Student: The target is Internal virion protein A from Gyeongsanvirus, possibly just one domain of it: MNGLPSEMNLLLGFRTSNRLYAVVWGEEIVAVFGIGGVPGVIGFPWMLASPSLSKIRKSFLRECREYVAGMLQEYRHLENYVWAKNEVHIQWLKWLGFEFEPAAPFGINDEPFHRFYRSM

The starting minibinder is: MLTPEERYRRIWRLLNEAARDFREFEREDTPDFYIIEFEENDDGSYTVTVRNPRGEELRLEAR

Computed backbone of the complex, before any changes:
Amino acid sequence: MNGLPSEMNLLLGFRTSNRLYAVVWGEEIVAVFGIGGVPGVIGFPWMLASPSLSKIRKSFLRECREYVAGMLQEYRHLENYVWAKNEVHIQWLKWLGFEFEPAAPFGINDEPFHRFYRSM
Amino acid sequence: MLTPEERYRRIWRLLNEAARDFREFEREDTPDFYIIEFEENDDGSYTVTVRNPRGEELRLEAR
């Protein structure tokens, strides 16, 4: 999330991503995620999720480890920003092995965000 | 011309329709990860292609 409205973030994510995925549970889309950037140099993973994703968080996160590993192999360095108040997603990113910088102002509203990253 | 909000809702709706089209009326304990391909057409519309883990595809168009 980069401080833009959710609808702008989804369209921006679609336009800027090299790879895109939908997370489906039953007959419901519970998340969309992807990654943009320059293979071999840097990747910018992102995700937009519905509240329903929390119901399957354990299975989702287990599957995501393989996707994160693949992204690291392809891009060699991953980074992005997460809203500092999104405690749930911060814990998920930590569980997936990302490192975190202290929160700092970011985006169009100067809200606090953590830069998270992971390198090969 | 659709606003960004209207386009977001339409794309999300189309993705949910694809999920319903690919799945029977059963719930699973684990999620599936569908592959999305996105193209912006010359007329400003979008084509979204969704592929499920079995390799079935649906092509969906939103304006």

Tutor: All structures and binding effects here are computed, not measured.

Student: Say what the binder changes Tyr8Phe and Asp32Val do to the interaction.

Tutor: They are predicted to tighten it greatly, making this mutant the incumbent. In the binder's helix, Phe8 keeps tyrosine's contacts with target Glu7 and Leu10 and adds Leu11 and Phe14. On its first strand, Val32 retains the backbone hydrogen bond to target Val24. Shedding a hydroxyl may suit that greasy patch, and valine favors strands, but either could be responsible.

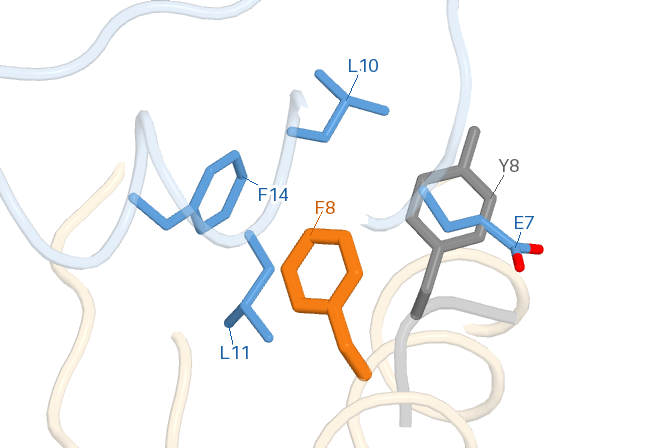
Tyr8Phe by target Glu7, Leu10, Leu11 and Phe14, with the old binder overlaid on the new pose (old side chain gray, new orange, target residues blue). The close-ups each come from a single predicted structure, whose polar contacts are dashed; the text counts only contacts that most of the models share.

Student: Briefly: Arg20Asp with Phe33Ala, and binding?

Tutor: Severely impaired, by prediction, with no reliable placement of the binder. Helix residue Arg20 lay against target Glu27, which aspartate could repel. The binder's strand residue Phe33 nestled among target Val23, Phe33, Phe60, Glu63, Cys64 and Tyr67, a pocket alanine probably cannot fill.

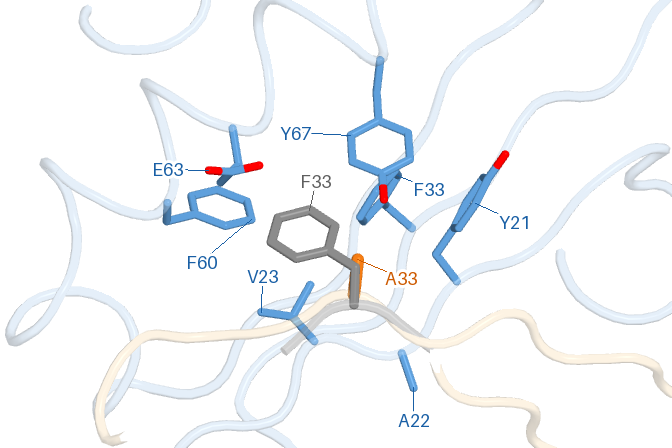
Phe33Ala amid target Val23, Phe33, Phe60, Glu63 and Tyr67.

Student: If the binder carried Ala19Phe and Ile36Phe, would binding get stronger?

Tutor: No, it is expected to weaken sharply. Phe19, in the helix, adds target Ala22, and Phe36, on the strand, adds target Val32, but binder Phe8 loses target Leu11 and Phe14. The rings may wedge the helix aside.

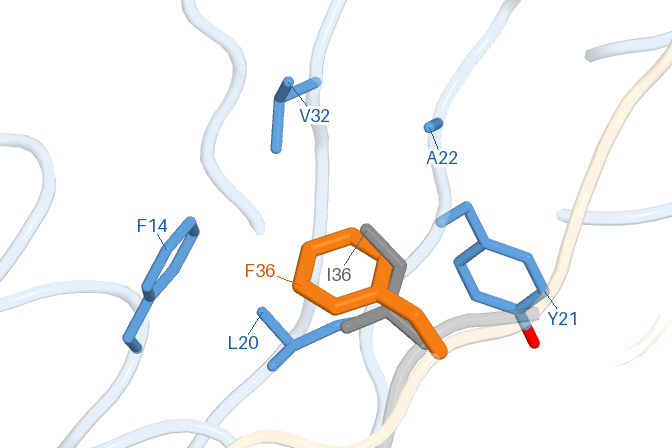
Ile36Phe by target Phe14, Leu20, Tyr21, Ala22 and Val32.

Student: What do Glu5Arg and Pro31Leu do to the interaction?

Tutor: They loosen it in the model. Helix residue Arg5 turns a like-charge encounter with target Glu7 into a salt bridge. Loop residue Leu31 extends proline's contacts with target Val23 and Ile56 to Ser59 and Phe60. Yet binder Phe8 again loses target Leu11 and Phe14, perhaps outweighing those gains.

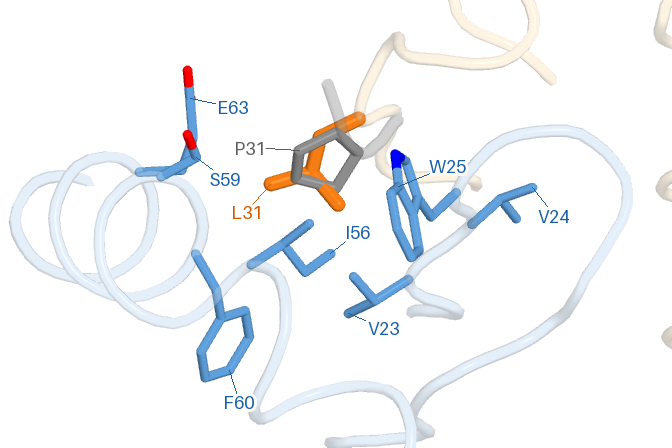
Pro31Leu near target Val23, Ile56, Ser59 and Phe60.

Student: Briefly: Asn16Lys with Glu26Leu?

Tutor: Predicted binding improves, and both changes join the incumbent. Helix position 16 only grazes target Ile29, before and after. In the loop, Leu26 settles against target Glu27, where glutamate had no stable contact. Removing an acid near another acid plausibly helps.

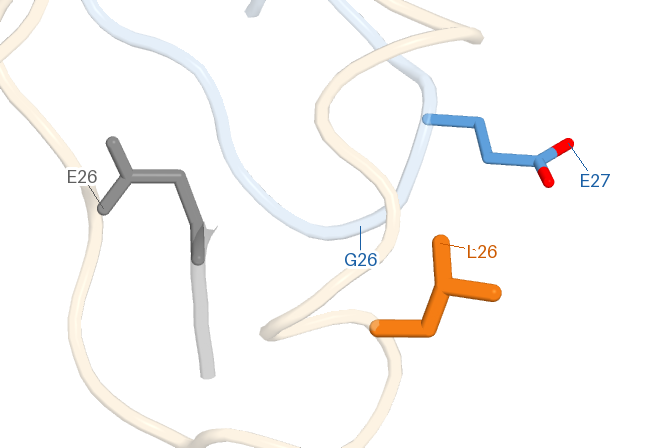
Glu26Leu by target Gly26 and Glu27, with the old binder overlaid on the new pose.

Student: Would Thr30Arg and Tyr34Phe strengthen binding?

Tutor: No, modelled binding stays about the same, so neither is kept. Loop residue Thr30 only brushed target Trp25 and Ser59; arginine forms a salt bridge with target Glu63, to no evident net benefit. Strand residue Phe34 preserves the backbone bond to target Ala22 and the packing against Val24, so the hydroxyl looks dispensable.

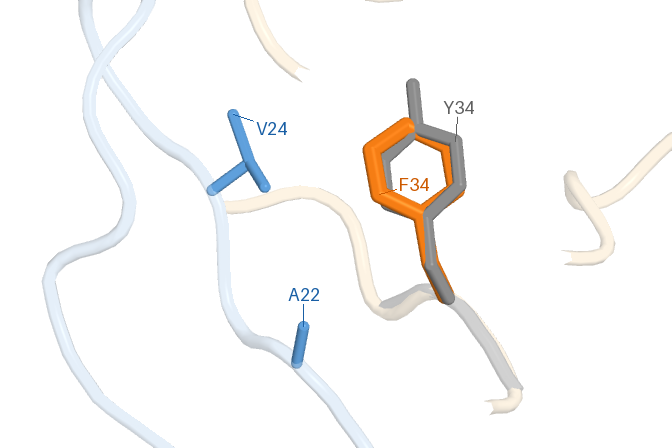
Tyr34Phe beside target Ala22 and Val24.

Student: Say what Pro4Asp and Glu5Arg do to the interaction.

Tutor: They are predicted to loosen it greatly. Near the helix's start, Pro4 skimmed target Leu11 and Arg15. Aspartate pairs with Arg15 but also presses a charge against target Met8 and Leu11, which may be costly. Arg5 gives up glutamate's packing on target Met8.

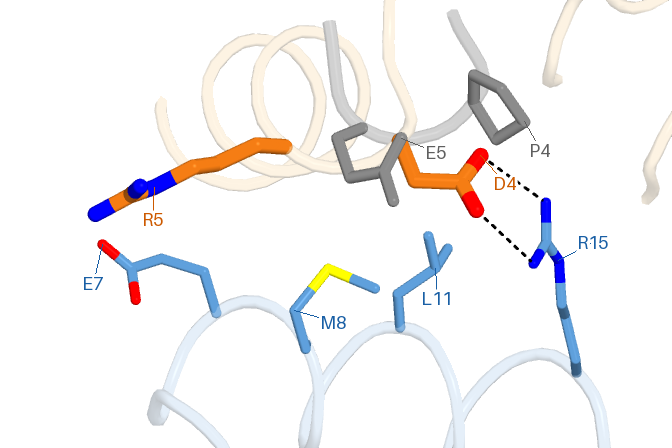
Pro4Asp and Glu5Arg by target Glu7, Met8, Leu11 and Arg15.

Student: Briefly: Pro4Asp with Arg27Ser?

Tutor: Predicted binding is badly impaired. Asp4 again pairs with target Arg15, while loop position 27 makes no lasting contact with either side chain. Both Asp4 mutants lose binder Asp29's hydrogen bond to target Ser59, far along the interface, so replacing this proline may shift the whole binder.

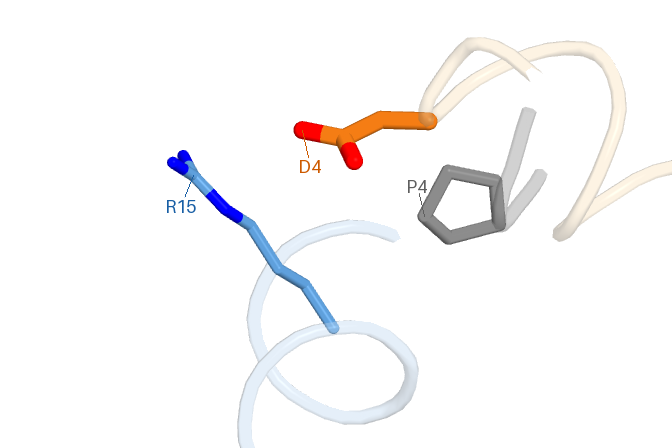
Pro4Asp by target Arg15, with the old binder overlaid on the new pose.

Student: If it carried Leu15Tyr and Glu28Lys, would it bind more strongly?

Tutor: No, far more weakly, according to the model, and in a different pose. Helix position 15 moves from target Ile29 to Val24, and loop position 28 loses its hydrogen bond with target Trp25. Tyrosine's bulk or the reversed charge could be responsible.

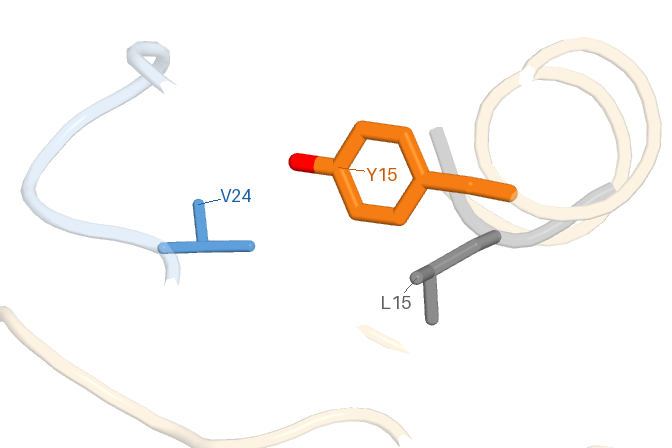
Leu15Tyr by target Val24, with the old binder overlaid on the new pose.

Student: What do Leu15Asn and Lys16His do to the interaction?

Tutor: The prediction is a much looser interaction, with no dependable pose. Leu15 rested on target Ile29, which Lys16 scarcely reached. With the tyrosine mutant, this suggests position 15 prefers a medium-sized, nonpolar side chain, though neither replacement comes alone.

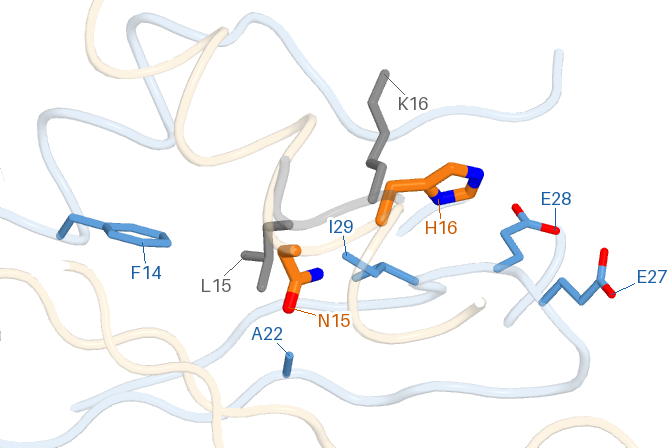
Leu15Asn and Lys16His, overlaid on the earlier design's pose, near target Phe14, Ala22 and Ile29.

Student: Briefly: Leu26Asp with Glu40Met?

Tutor: They impair computed binding. Asp26 loses leucine's contact with target Glu27 and puts an acid back near it. On the strand, Met40 still touches target Arg15 but cannot form glutamate's salt bridge. Either loss could matter.

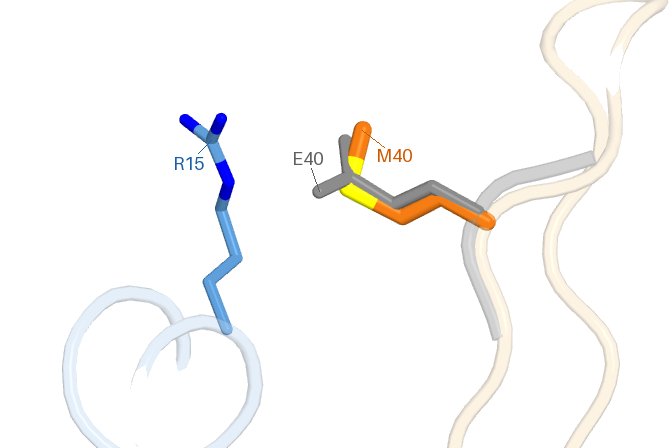
Glu40Met beside target Arg15.

Student: Would Tyr34Phe and Ile35Pro make binding stronger?

Tutor: Yes, it is expected to strengthen, and this mutant becomes the incumbent. Phe34 keeps its contacts, and Pro35 lies against target Tyr21 as isoleucine did. Binder Pro31 gains target Phe60. Proline often disrupts strands, but here the backbone bonds to the target come from its neighbors, so it may stiffen this stretch in a useful shape.

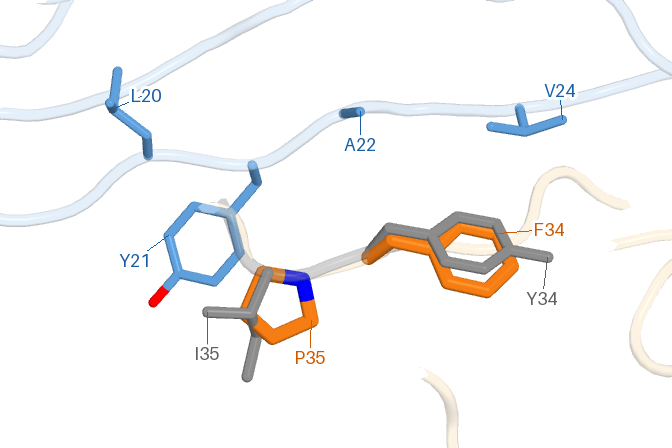
Tyr34Phe and Ile35Pro along target Leu20, Tyr21, Ala22 and Val24.

Student: Say what Thr30Met and Pro31Phe do to the interaction.

Tutor: They loosen it greatly in the model. Met30 loses threonine's packing on target Ser59. Phe31 reaches target Trp25 and Glu63 but leaves Val23, and binder Glu28 and Asp29 lose their hydrogen bonds to target Trp25 and Ser59. The loop probably distorts.

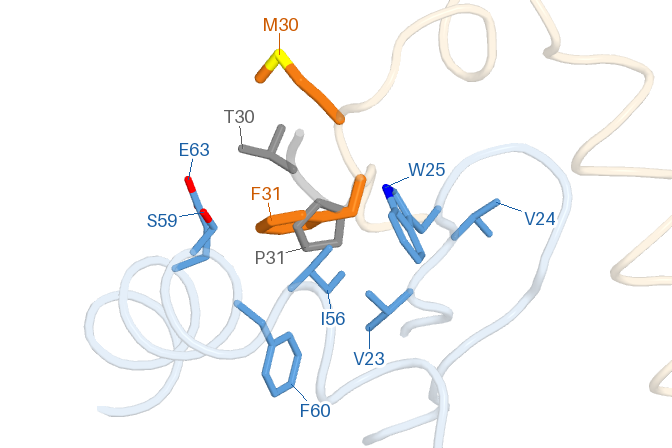
Pro31Phe and Thr30Met near target Val23, Trp25, Ser59 and Phe60.

Student: Briefly: Arg9Gln with Leu26Ile?

Tutor: Predicted binding is impaired. In the helix, neutral Gln9 forfeits arginine's salt bridge with target Glu7. Ile26 keeps target Val24 but trades Glu27 for Gly26, so the side chain's branching may matter too.

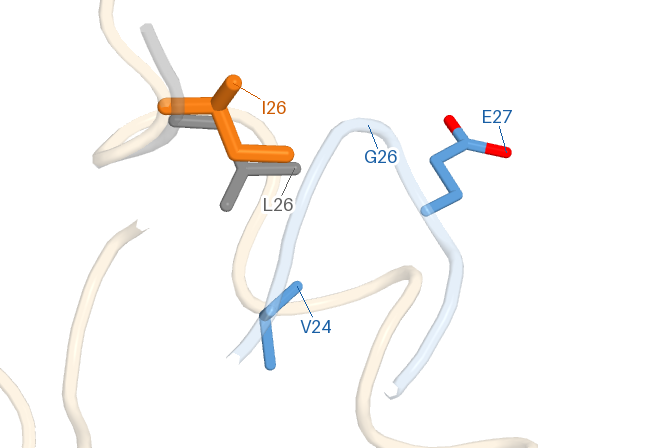
Leu26Ile by target Val24, Gly26 and Glu27.

Student: If it carried Ile36Val and Tyr46Ala, would binding strengthen?

Tutor: No, it is expected to stay about the same, and the incumbent stands. Val36 keeps the backbone bond to target Leu20, exchanging contact with target Phe14 for Ala22. On the second strand, Ala46 loses tyrosine's packing on target Leu11 and hydrogen bond to Arg15. Those contacts may be expendable, or offset as binder Ile11 meets target Phe14.

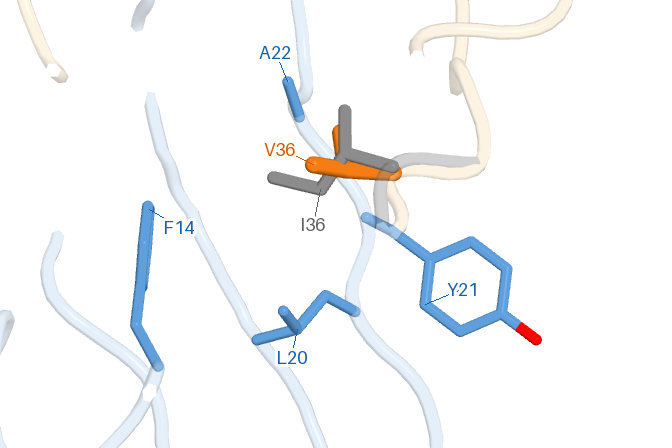
Ile36Val by target Phe14, Leu20, Tyr21 and Ala22.

Student: What do Pro31Leu and Pro35Glu do to the interaction?

Tutor: They are predicted to loosen it sharply. Both new side chains touch the same target residues as the prolines, but the loop's hydrogen bonds to target Trp25 and Ser59 disappear. The prolines may matter chiefly for backbone shape.

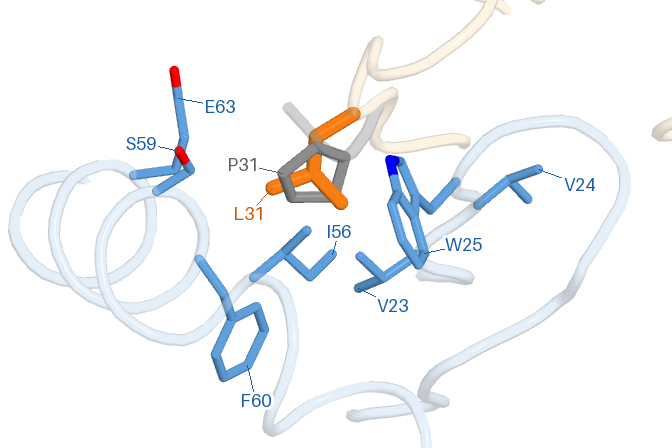
Pro31Leu near target Val23, Ile56, Ser59 and Phe60.

Student: Briefly: Ala19Ile with Phe38Val?

Tutor: They improve computed binding, giving a new incumbent. Ile19 adds target Ile29 to alanine's contact with Val24. Strand residue Val38 keeps target Phe14 but releases Leu11 and Arg15. Growing one side chain while trimming the other may seat the helix better. Binder Phe8 loses target Leu11 and Phe14 here too, so those contacts seem inessential.

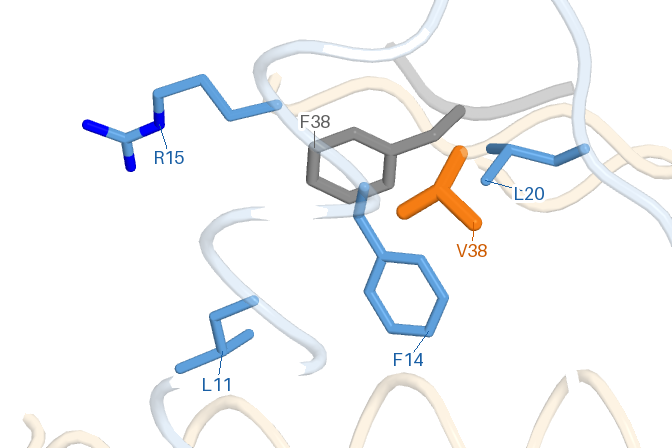
Phe38Val by target Leu11, Phe14, Arg15 and Leu20.

Student: Would Glu5Arg and Thr30Arg strengthen binding?

Tutor: No, predicted binding hardly moves, and neither is adopted. Glu5 has no stable contact by now, and arginine merely brushes target Glu7. Position 30 grazes target Val24, Trp25 and Ser59 either way. Both sites appear peripheral.

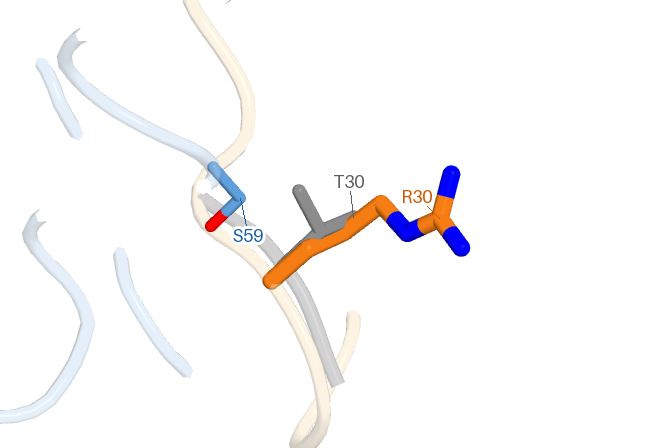
Thr30Arg near target Ser59.

Student: Say what Ile19His and Pro35Gln do to the interaction.

Tutor: They loosen it greatly in the model. His19 keeps target Val24 but loses Ile29, and its polar ring may suit that greasy surface poorly. Gln35 still touches target Tyr21 but lacks proline's rigidity.

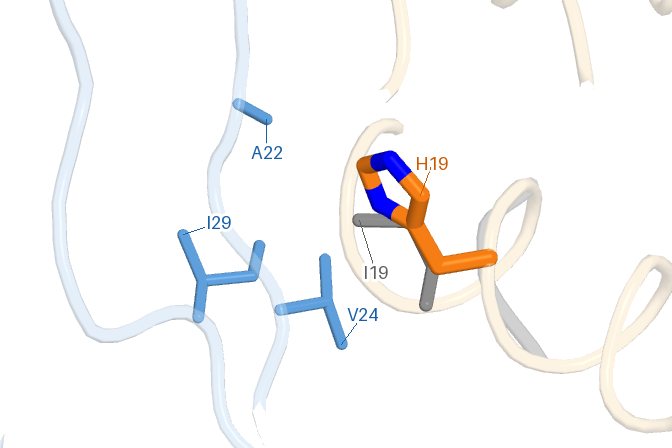
Ile19His by target Ala22, Val24 and Ile29.

Student: Which design comes out best?

Tutor: The incumbent, carrying Tyr8Phe, Asn16Lys, Ala19Ile, Glu26Leu, Asp32Val, Tyr34Phe, Ile35Pro and Phe38Val. It is predicted to bind far better than the start, with a confidently modelled interface: MLTPEERFRRIWRLLKEAIRDFREFLREDTPVFFPIEVEENDDGSYTVTVRNPRGEELRLEAR

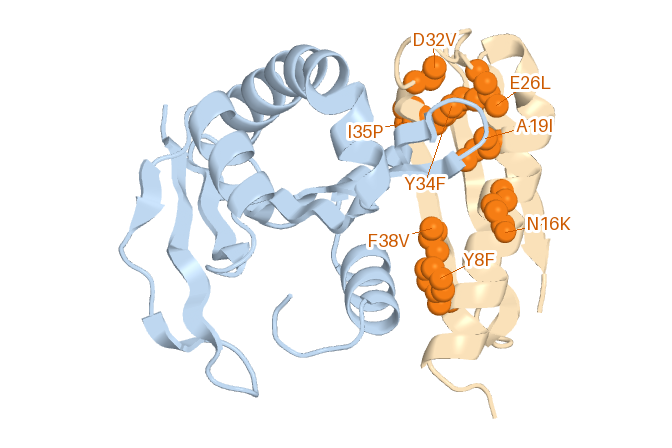
The final complex, target pale blue and binder pale orange, with side chains that differ from the start as orange spheres.

Student: What does this target want from a binder?

Tutor: The predictions favor a strand whose positions 32, 34 and 36 bond through the backbone to target Val24, Ala22 and Leu20, with binder Phe33 filling the pocket by target Phe60 and Tyr67. They favor hydrophobic helix residues: Phe8 on target Leu10, Trp12 and Ile19 on Ile29, and leucine at 15. Compact aliphatic side chains suit binder positions 36 and 38, leucine suits 26, and proline suits 4, 31 and 35. Binder Arg9 and Glu40 look worth keeping for target Glu7 and Arg15.

They disfavor bulky rings at 15, 19, 31 and 36, polar residues at 15 and 19, and acids near target Glu27, while added peripheral salt bridges bring no evident gain. Because the changes come in pairs, each single-position preference remains an inference.